The starting design is a 121-residue nanobody set against an MPN domain-containing protein from Mucorineae, where it sits across a patch of strands and the loops beside them. Every structure and binding outcome here comes from computational prediction, with nothing measured.

Target sequence: MVQNNTIGLHAYIIPLLHAAKYPSSEVCGVLLGENTSTGLFVKTAIPFFHHWTAVTPMLEVALKQSDIYAKKNGLSIVGWYHGNARDDDTVLPERAIKVTETIKKNNQDQAIIFLIDNKQFASLEPNKSAITPFVHVDNQWKKIKEPFNNDEVEFSNVDTYSKFRDIFSSAAYDRIYDFDEHIGDISLNWLETSKIVL

Starting nanobody: QVQLVESGGGLVQAGGSLRLSCAASGRISSFFAMGWFRQAPGKEREFVAVVKLRRGRTDYAHSVKGRFTISRDNAKNTVYLQMNSLKPEDTAVYYCAVLKDYYDLDDAAYWGQGTQVTVSS

Predicted complex (target, then binder):
Amino acid sequence: MVQNNTIGLHAYIIPLLHAAKYPSSEVCGVLLGENTSTGLFVKTAIPFFHHWTAVTPMLEVALKQSDIYAKKNGLSIVGWYHGNARDDDTVLPERAIKVTETIKKNNQDQAIIFLIDNKQFASLEPNKSAITPFVHVDNQWKKIKEPFNNDEVEFSNVDTYSKFRDIFSSAAYDRIYDFDEHIGDISLNWLETSKIVL
Amino acid sequence: QVQLVESGGGLVQAGGSLRLSCAASGRISSFFAMGWFRQAPGKEREFVAVVKLRRGRTDYAHSVKGRFTISRDNAKNTVYLQMNSLKPEDTAVYYCAVLKDYYDLDDAAYWGQGTQVTVSS
């Protein structure tokens, strides 16, 4: 039986707002949600970095704080999102795969990856996704070619694309913070991004 | 603007079966799912089963998986819960719900009035 993963509005919107705030940078963070009998409910996201290098000692801190926050809210870390710095770079980086393999081990062997499609995001075509999901099937990370319009990965809200366009047009990306910013100013709330953009 | 009418509850012996029905009046096509929750005396209301309206995928609470089956009749905006191999622990008021985005208690847009299911030992 094929997995059925359901994607909440904020799990789509927050990664894209993060990329919009840092349009020339590699961005990444975690996806929060719940396990279901057939896959994942991916409910929201927490932004981590906009200048991630190969050595990230702060990654462990961000993961731990996110895990504590998730558990307080009845959620788990269920995935990873990544946006490459270059518009034409469509490759899922090995470092994103490695982080997600650890997430998967810690989450009942289930996880999902979102890769931001920079070209599609730049064009912002109606009813087309700016995110490419990857699911783990047969010991491989499988790219989902018809994002969010199939049985494997679908939106919970039919209006997700139009709601994103409305939020994006309001410059909501100026109101989000990531862990990188929080290191420099501990007053910045990087964990409750969904409350800020609503 | 949506009303939910449940039926099919009652008293049944352990090991027996019941079939619950929930008919929705009004437009439900923009909602995520219809499903069933239950509440036993002195306990919190809990998720039982859901069917997603766009593609018909189903999901179940661990405690009922393999014993309960949710299904729907698209033409009548009706969902059914076939409950087999019933246990005394299944005794509860069963509520039908229409869900906006997720299937937890905070996301129900509409609730039915509930139907009592009692499983005797």

Residues are numbered sequentially along each chain, without an antibody numbering scheme.

All three binding loops take part. In CDR1, F32 rests on the target's T6, F41 and S156. In CDR2, K52, R55 and R57 face the acidic target residues D151 and E154, while D59 hydrogen-bonds to target S37. In CDR3, D101 meets target S156 and N157, Y102 and Y103 lie against target F41, and D104 pairs with target K43.

## Trial 1: F32M

The first edit swaps the binder's F32, whose ring touches target T6, F41 and S156, for a flexible methionine. Following F32M, the complex shows impaired predicted binding, so the start remains the working design.

The variant cannot be placed reliably on the target, leaving its contacts unknown. In this setting, the ring may help seat CDR1.

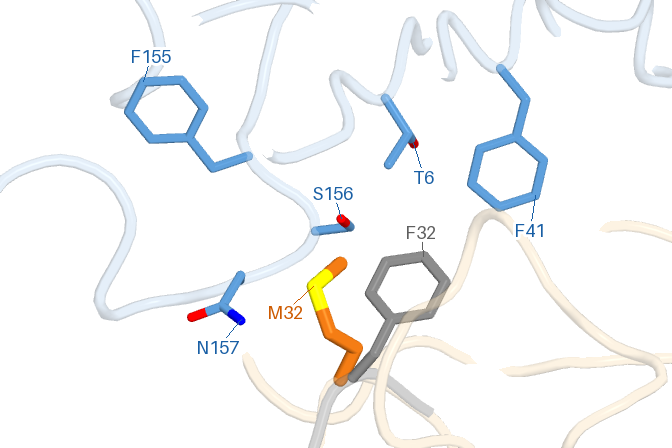
F32M laid onto the earlier pose, with the old side chain gray, the new one orange, and target residues including T6, F41 and S156 blue. Each close-up shows one of several predicted models, with close polar atoms joined by dashes; only those that persist from model to model count as bonds in the text.

## Trial 2: R55Y

In CDR2, R55 hydrogen-bonds to target N149, lies against N150 and D151, and forms a salt bridge with E154. Tyrosine replaces that charge with an aromatic ring. Predicted binding under R55Y is improved, and the edit joins the working design.

Y55 keeps the hydrogen bonding to N149, adds a bond to the N150 backbone, and packs across N149, N150, D151 and E154. A broad ring with a polar tip seems to outweigh both the lost salt bridge and binder Y102's lost contacts with target G8 and the K43 backbone.

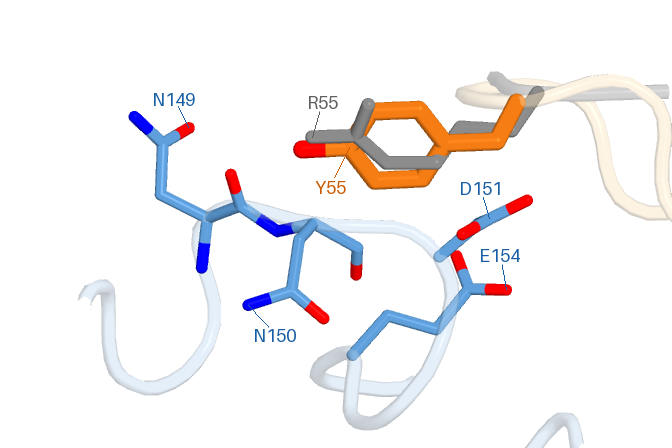
R55Y beside target N149, N150, D151 and E154.

## Trial 3: K52Y

Another CDR2 residue, K52, hydrogen-bonds to target N4 and T6, and here it too becomes tyrosine. In the K52Y variant, modelled recognition of the target is far poorer than in the working design. Lysine stays.

No dependable pose emerges. A rigid ring plausibly cannot reproduce the bonds made by lysine's amine at the end of its flexible chain.

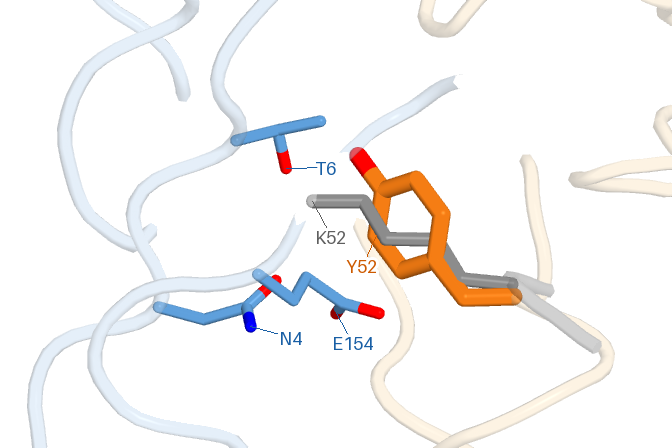
K52Y laid onto the earlier pose, near target N4, T6 and E154.

## Trial 4: D59L

The binder's D59 hydrogen-bonds to the side chain and backbone of target S37. Leucine is similarly branched but nonpolar. Engineered into the working design, D59L is predicted to loosen binding greatly, and it is dropped.

The pose is too uncertain to interpret, but leucine's side chain cannot hydrogen-bond, which probably suits this polar spot poorly.

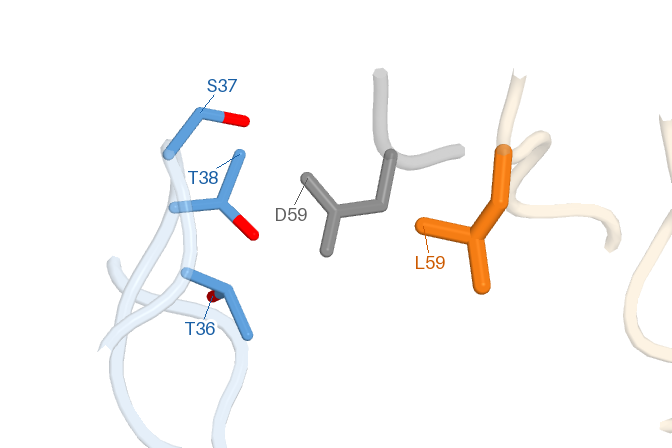
D59L with target T36, S37 and T38.

## Trial 5: Y55M

Methionine replaces the binder's Y55, which covers target N149, N150, D151 and E154 and hydrogen-bonds to that loop. Carrying Y55M, the binder is expected to attach much less firmly, so tyrosine remains.

There is no trustworthy placement to inspect. Losing both the flat ring and its hydroxyl is a likely cause.

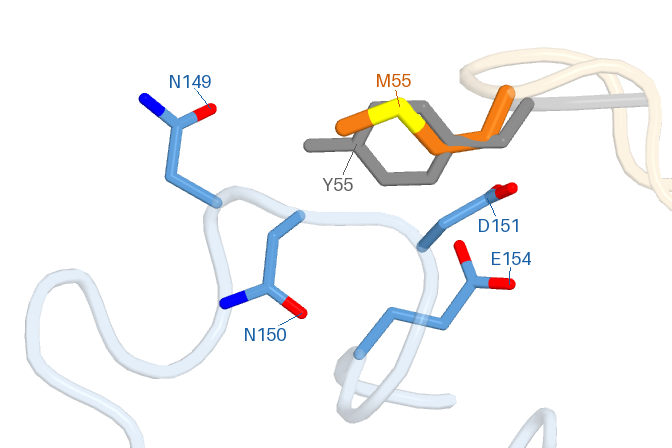
Y55M next to target N149, N150, D151 and E154.

## Trial 6: Y55D

The same tyrosine, lying against target D151 and E154 and their neighbours, now becomes aspartate. Applied to this binder, Y55D is predicted to be strongly detrimental to binding and is discarded.

The complex is again unresolved. Aspartate is probably too short to cover the loop, and it would bring negative charge to an already acidic patch.

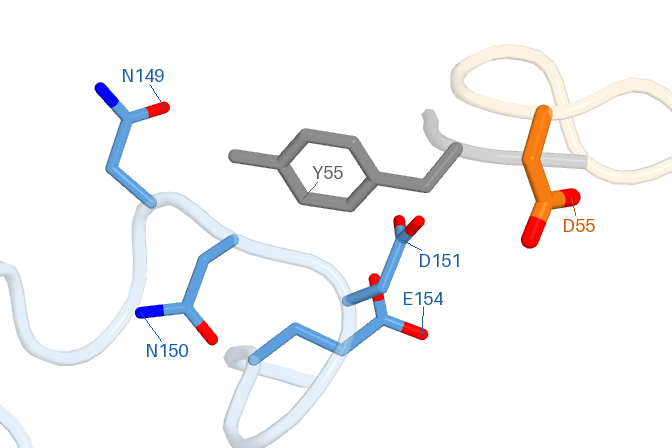
Y55D facing target N149, N150, D151 and E154.

## Trial 7: L105R

In CDR3, L105 makes no steady contact with the target. The edit turns this hydrophobic residue into arginine. Following L105R, the complex shows improved computed binding, and the working design now carries R55Y and L105R.

R105 makes no steady contact either, so the contacts do not explain the gain. An effect on loop shape or overall charge is possible.

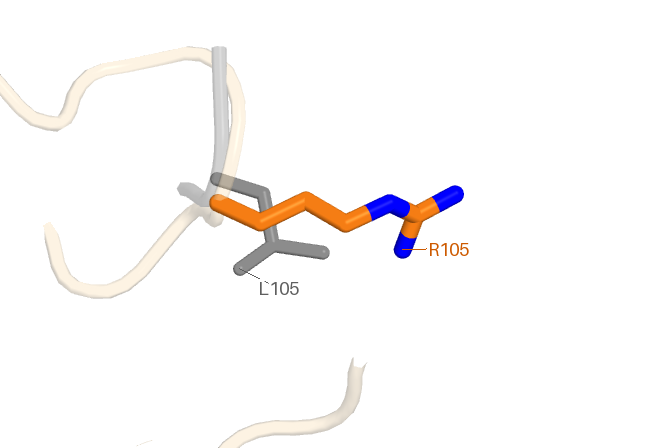
L105R, with no target residue close enough to be drawn.

## Trial 8: D59Q

The binder's D59 now hydrogen-bonds to target T36 as well as S37. Glutamine is also polar, but longer and uncharged. Predicted binding under D59Q is severely impaired, and aspartate stays.

Q59 still bonds to S37 and reaches T38 in place of T36. Hydrogen bonding alone therefore seems insufficient, and aspartate's charge or short reach may be what matters.

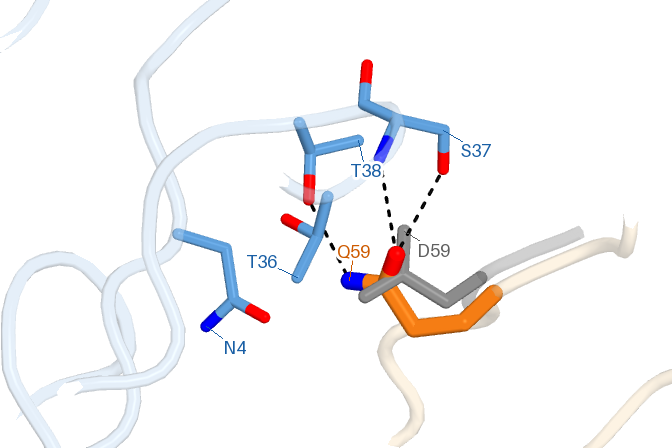
D59Q among target N4, T36, S37 and T38.

## Trial 9: R57W

In CDR2, R57 hydrogen-bonds to the backbone of target V2, touches N4 and D151, and forms a salt bridge with D151. In the R57W variant, predicted recognition is poorer than in the working design, which keeps arginine.

Tryptophan spreads over target V2, Q3, N4, T38 and D151 and hydrogen-bonds to D151. That wider footprint apparently fails to repay the lost charge pair and backbone bond.

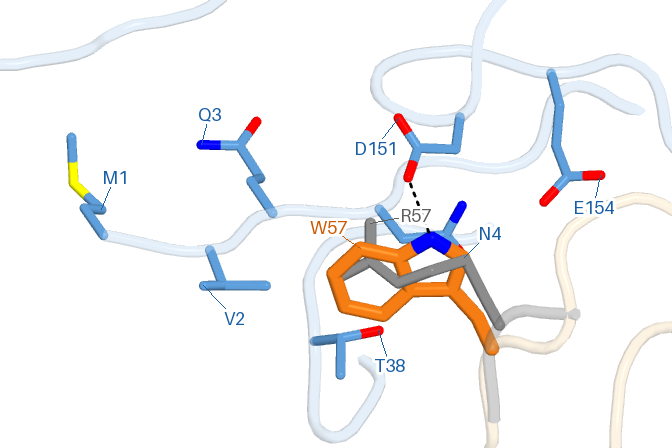
R57W with target residues including V2, Q3, N4, T38 and D151.

## Trial 10: Y55H

The binder's Y55 currently bonds to the backbone of target N149 and N150 and rests on N150, D151 and E154. Histidine offers a smaller ring. Introduced into the working design, Y55H loosens modelled binding and is not kept.

H55 still touches N150 and D151 but loses the backbone bonds and the contact with E154, suggesting that it lacks the necessary reach.

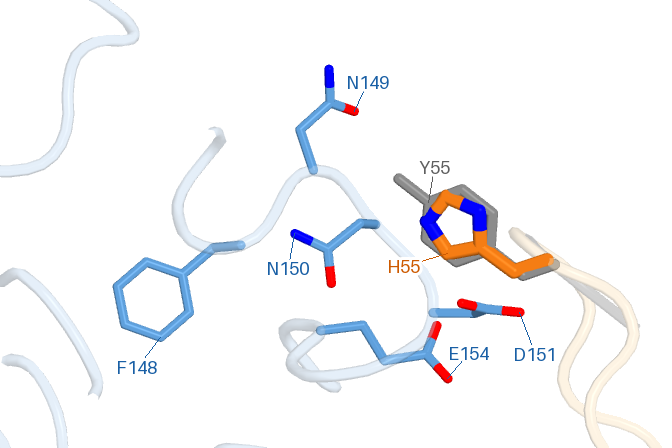
Y55H beside target F148, N149, N150, D151 and E154.

## Trial 11: Y55W

Next, the larger tryptophan takes Y55's place against the same target loop. Carrying Y55W, the binder is expected to attach about as firmly as before, and the working design retains tyrosine.

W55 covers target N149, N150, D151 and E154 and bonds to the N150 backbone, while binder R57 gains a bond to the D151 backbone. Taken with the other variants here, this suggests a preference for a large aromatic side chain that can donate a hydrogen bond.

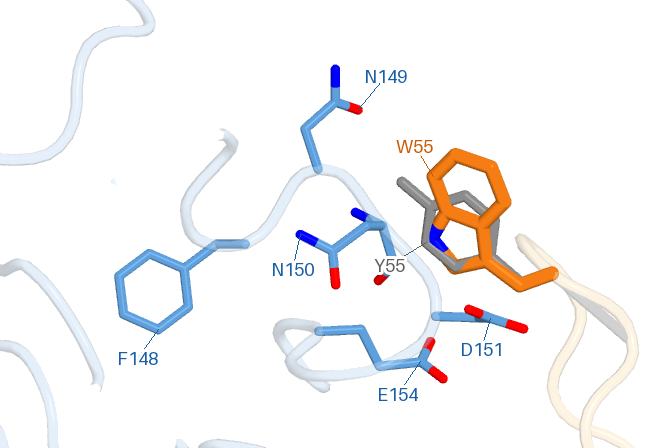
Y55W beside target F148, N149, N150, D151 and E154.

## Trial 12: K52T

Threonine, short and polar, replaces the binder's K52, the hydrogen-bond partner of target N4 and T6. Applied to this binder, K52T is predicted to be highly detrimental to binding, so lysine remains.

The variant has no reliable pose. Since a bulky and a small replacement both fare badly, lysine's combination of reach and charge looks important.

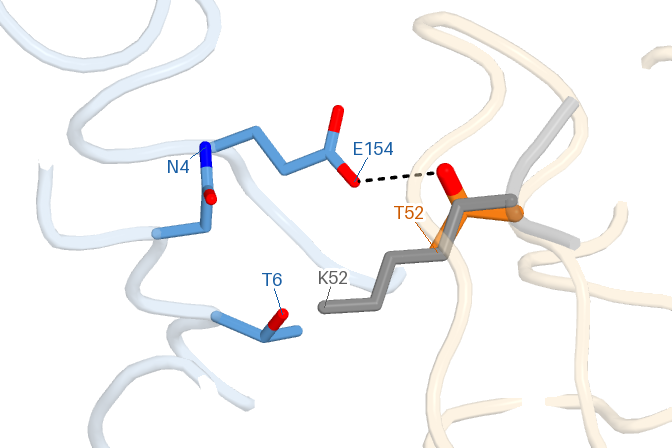
K52T near target N4, T6 and E154.

## Trial 13: D59G

Glycine removes the side chain of binder D59, which bonds to target T36 and S37. Following D59G, the complex shows greatly impaired predicted binding, and the edit is set aside.

G59 only grazes S37 and T38, and binder F32 loses contact with target F41. Aspartate may help position the wider interface, although glycine's added flexibility could also contribute.

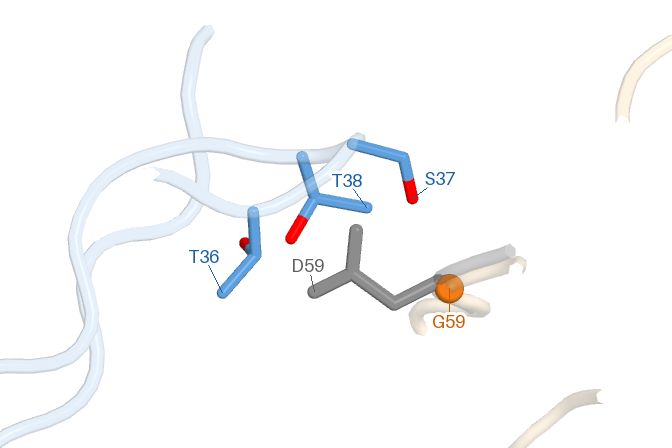
D59G with target T36, S37 and T38.

## Trial 14: F32M

The binder's F32 still rests on target T6, F41 and S156, and methionine now replaces it alongside R55Y and L105R. Predicted binding under F32M is improved, and the edit is carried forward.

The pose shifts, with M32 lying against target S156 and V158. Binder K52 gains packing and a salt bridge with target E154, and binder K100 makes a backbone-to-backbone hydrogen bond with V158. In exchange, binder R57 stops packing against D151, and D59 loses its bonds to S37.

The same edit hurt in trial 1, so its effect depends on the rest of the binder. The intervening edits may make this shifted fit accessible, though neither is tested separately with M32.

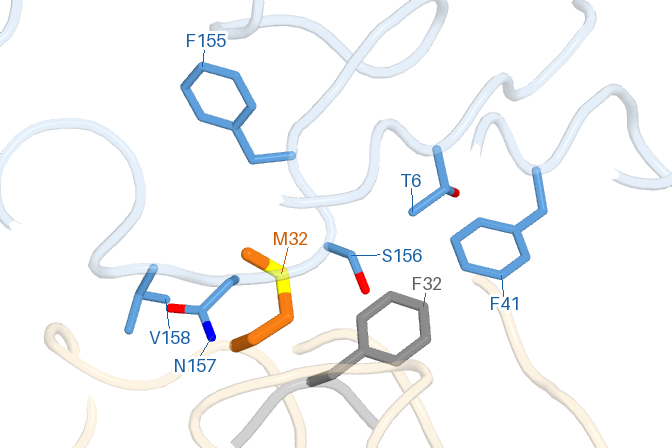
F32M with target T6, F41, F155, S156, N157 and V158.

## Trial 15: T58S

In CDR2, T58 has no lasting contact with the target, and serine trims away its methyl group. In the T58S variant, computed recognition is about equal to that of the working design, which keeps threonine.

S58 likewise has no steady target partner, so the methyl group probably matters little.

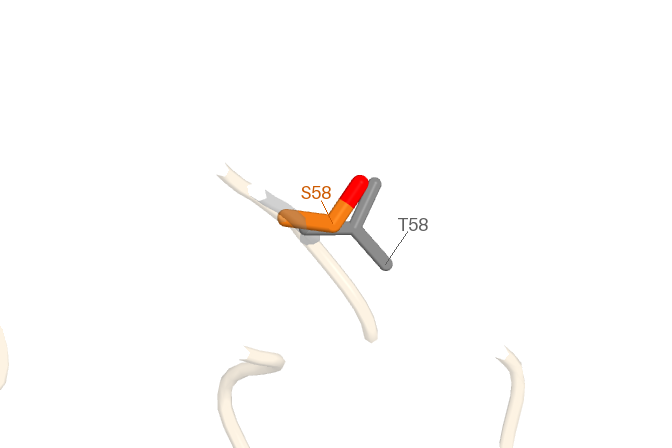
T58S, with no target residue near enough to be drawn.

## Trial 16: K52S

The binder's K52 now bonds to target N4 and T6 and both packs and pairs with E154. Serine substitutes a short, neutral side chain. Engineered into the working design, K52S is predicted to loosen binding sharply and is rejected.

S52 makes no steady target contact, and its neighbours rearrange. Binder R54 pairs with E154, R57 moves from target V2 to N5 and T6, and Y103 loses its backbone bond to target S156. The new contacts apparently cannot replace lysine's link between separate target segments.

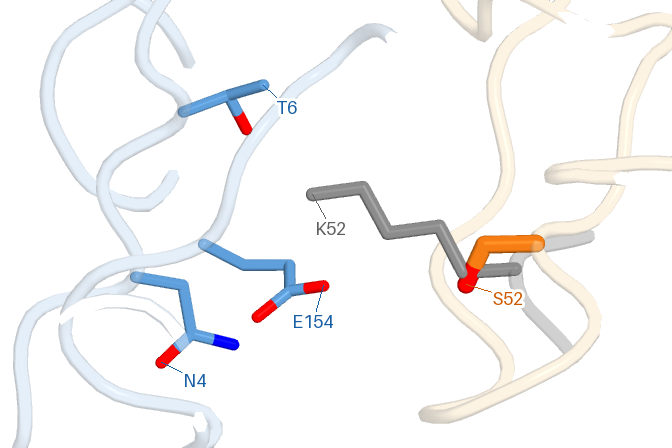
K52S near target N4, T6 and E154.

## What this target wants

The best design is the one from trial 14, carrying F32M, R55Y and L105R. Its predicted binding is far better than that of the start, and its interface is modelled with confidence.

Final nanobody: QVQLVESGGGLVQAGGSLRLSCAASGRISSFMAMGWFRQAPGKEREFVAVVKLRYGRTDYAHSVKGRFTISRDNAKNTVYLQMNSLKPEDTAVYYCAVLKDYYDRDDAAYWGQGTQVTVSS

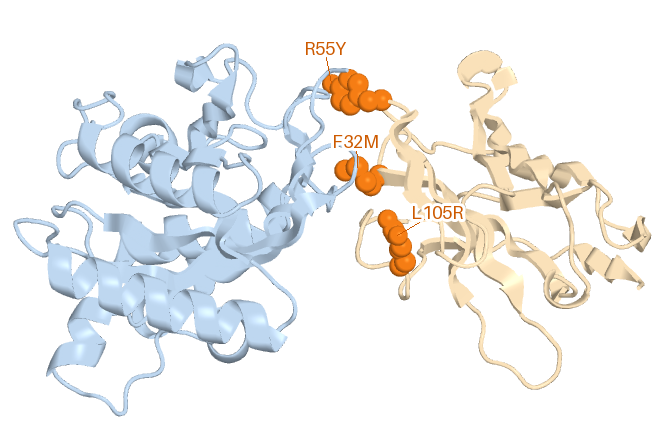
The whole final complex, with the target pale blue, the binder pale orange, and side chains that differ from the start as orange spheres.

The predictions favor a CDR2 that combines long, positive side chains with a large aromatic ring. Binder K52 links target N4 and T6 to E154, and R57 pairs with target D151. Position 55 does best with tyrosine or tryptophan, which cover the target loop around N150 and bond to its backbone.

CDR3 carries the other part of the interface. Binder K100 through Y103 hold target S156 through D159, largely by hydrogen bonds, and Y103 rests on target T6 and F41, though no edit tests these binder residues. Arginine is favored over leucine at binder position 105 for reasons the contacts leave open, and methionine is favored at 32 only in the design that already has Y55 and R105.

The predictions argue against replacing K52, trading R57's charge for bulk, or putting a small, acidic or nonaromatic side chain at 55. They also favor keeping D59, with a caveat: its replacements all precede the pose shift, and it makes no steady contact in the final interface.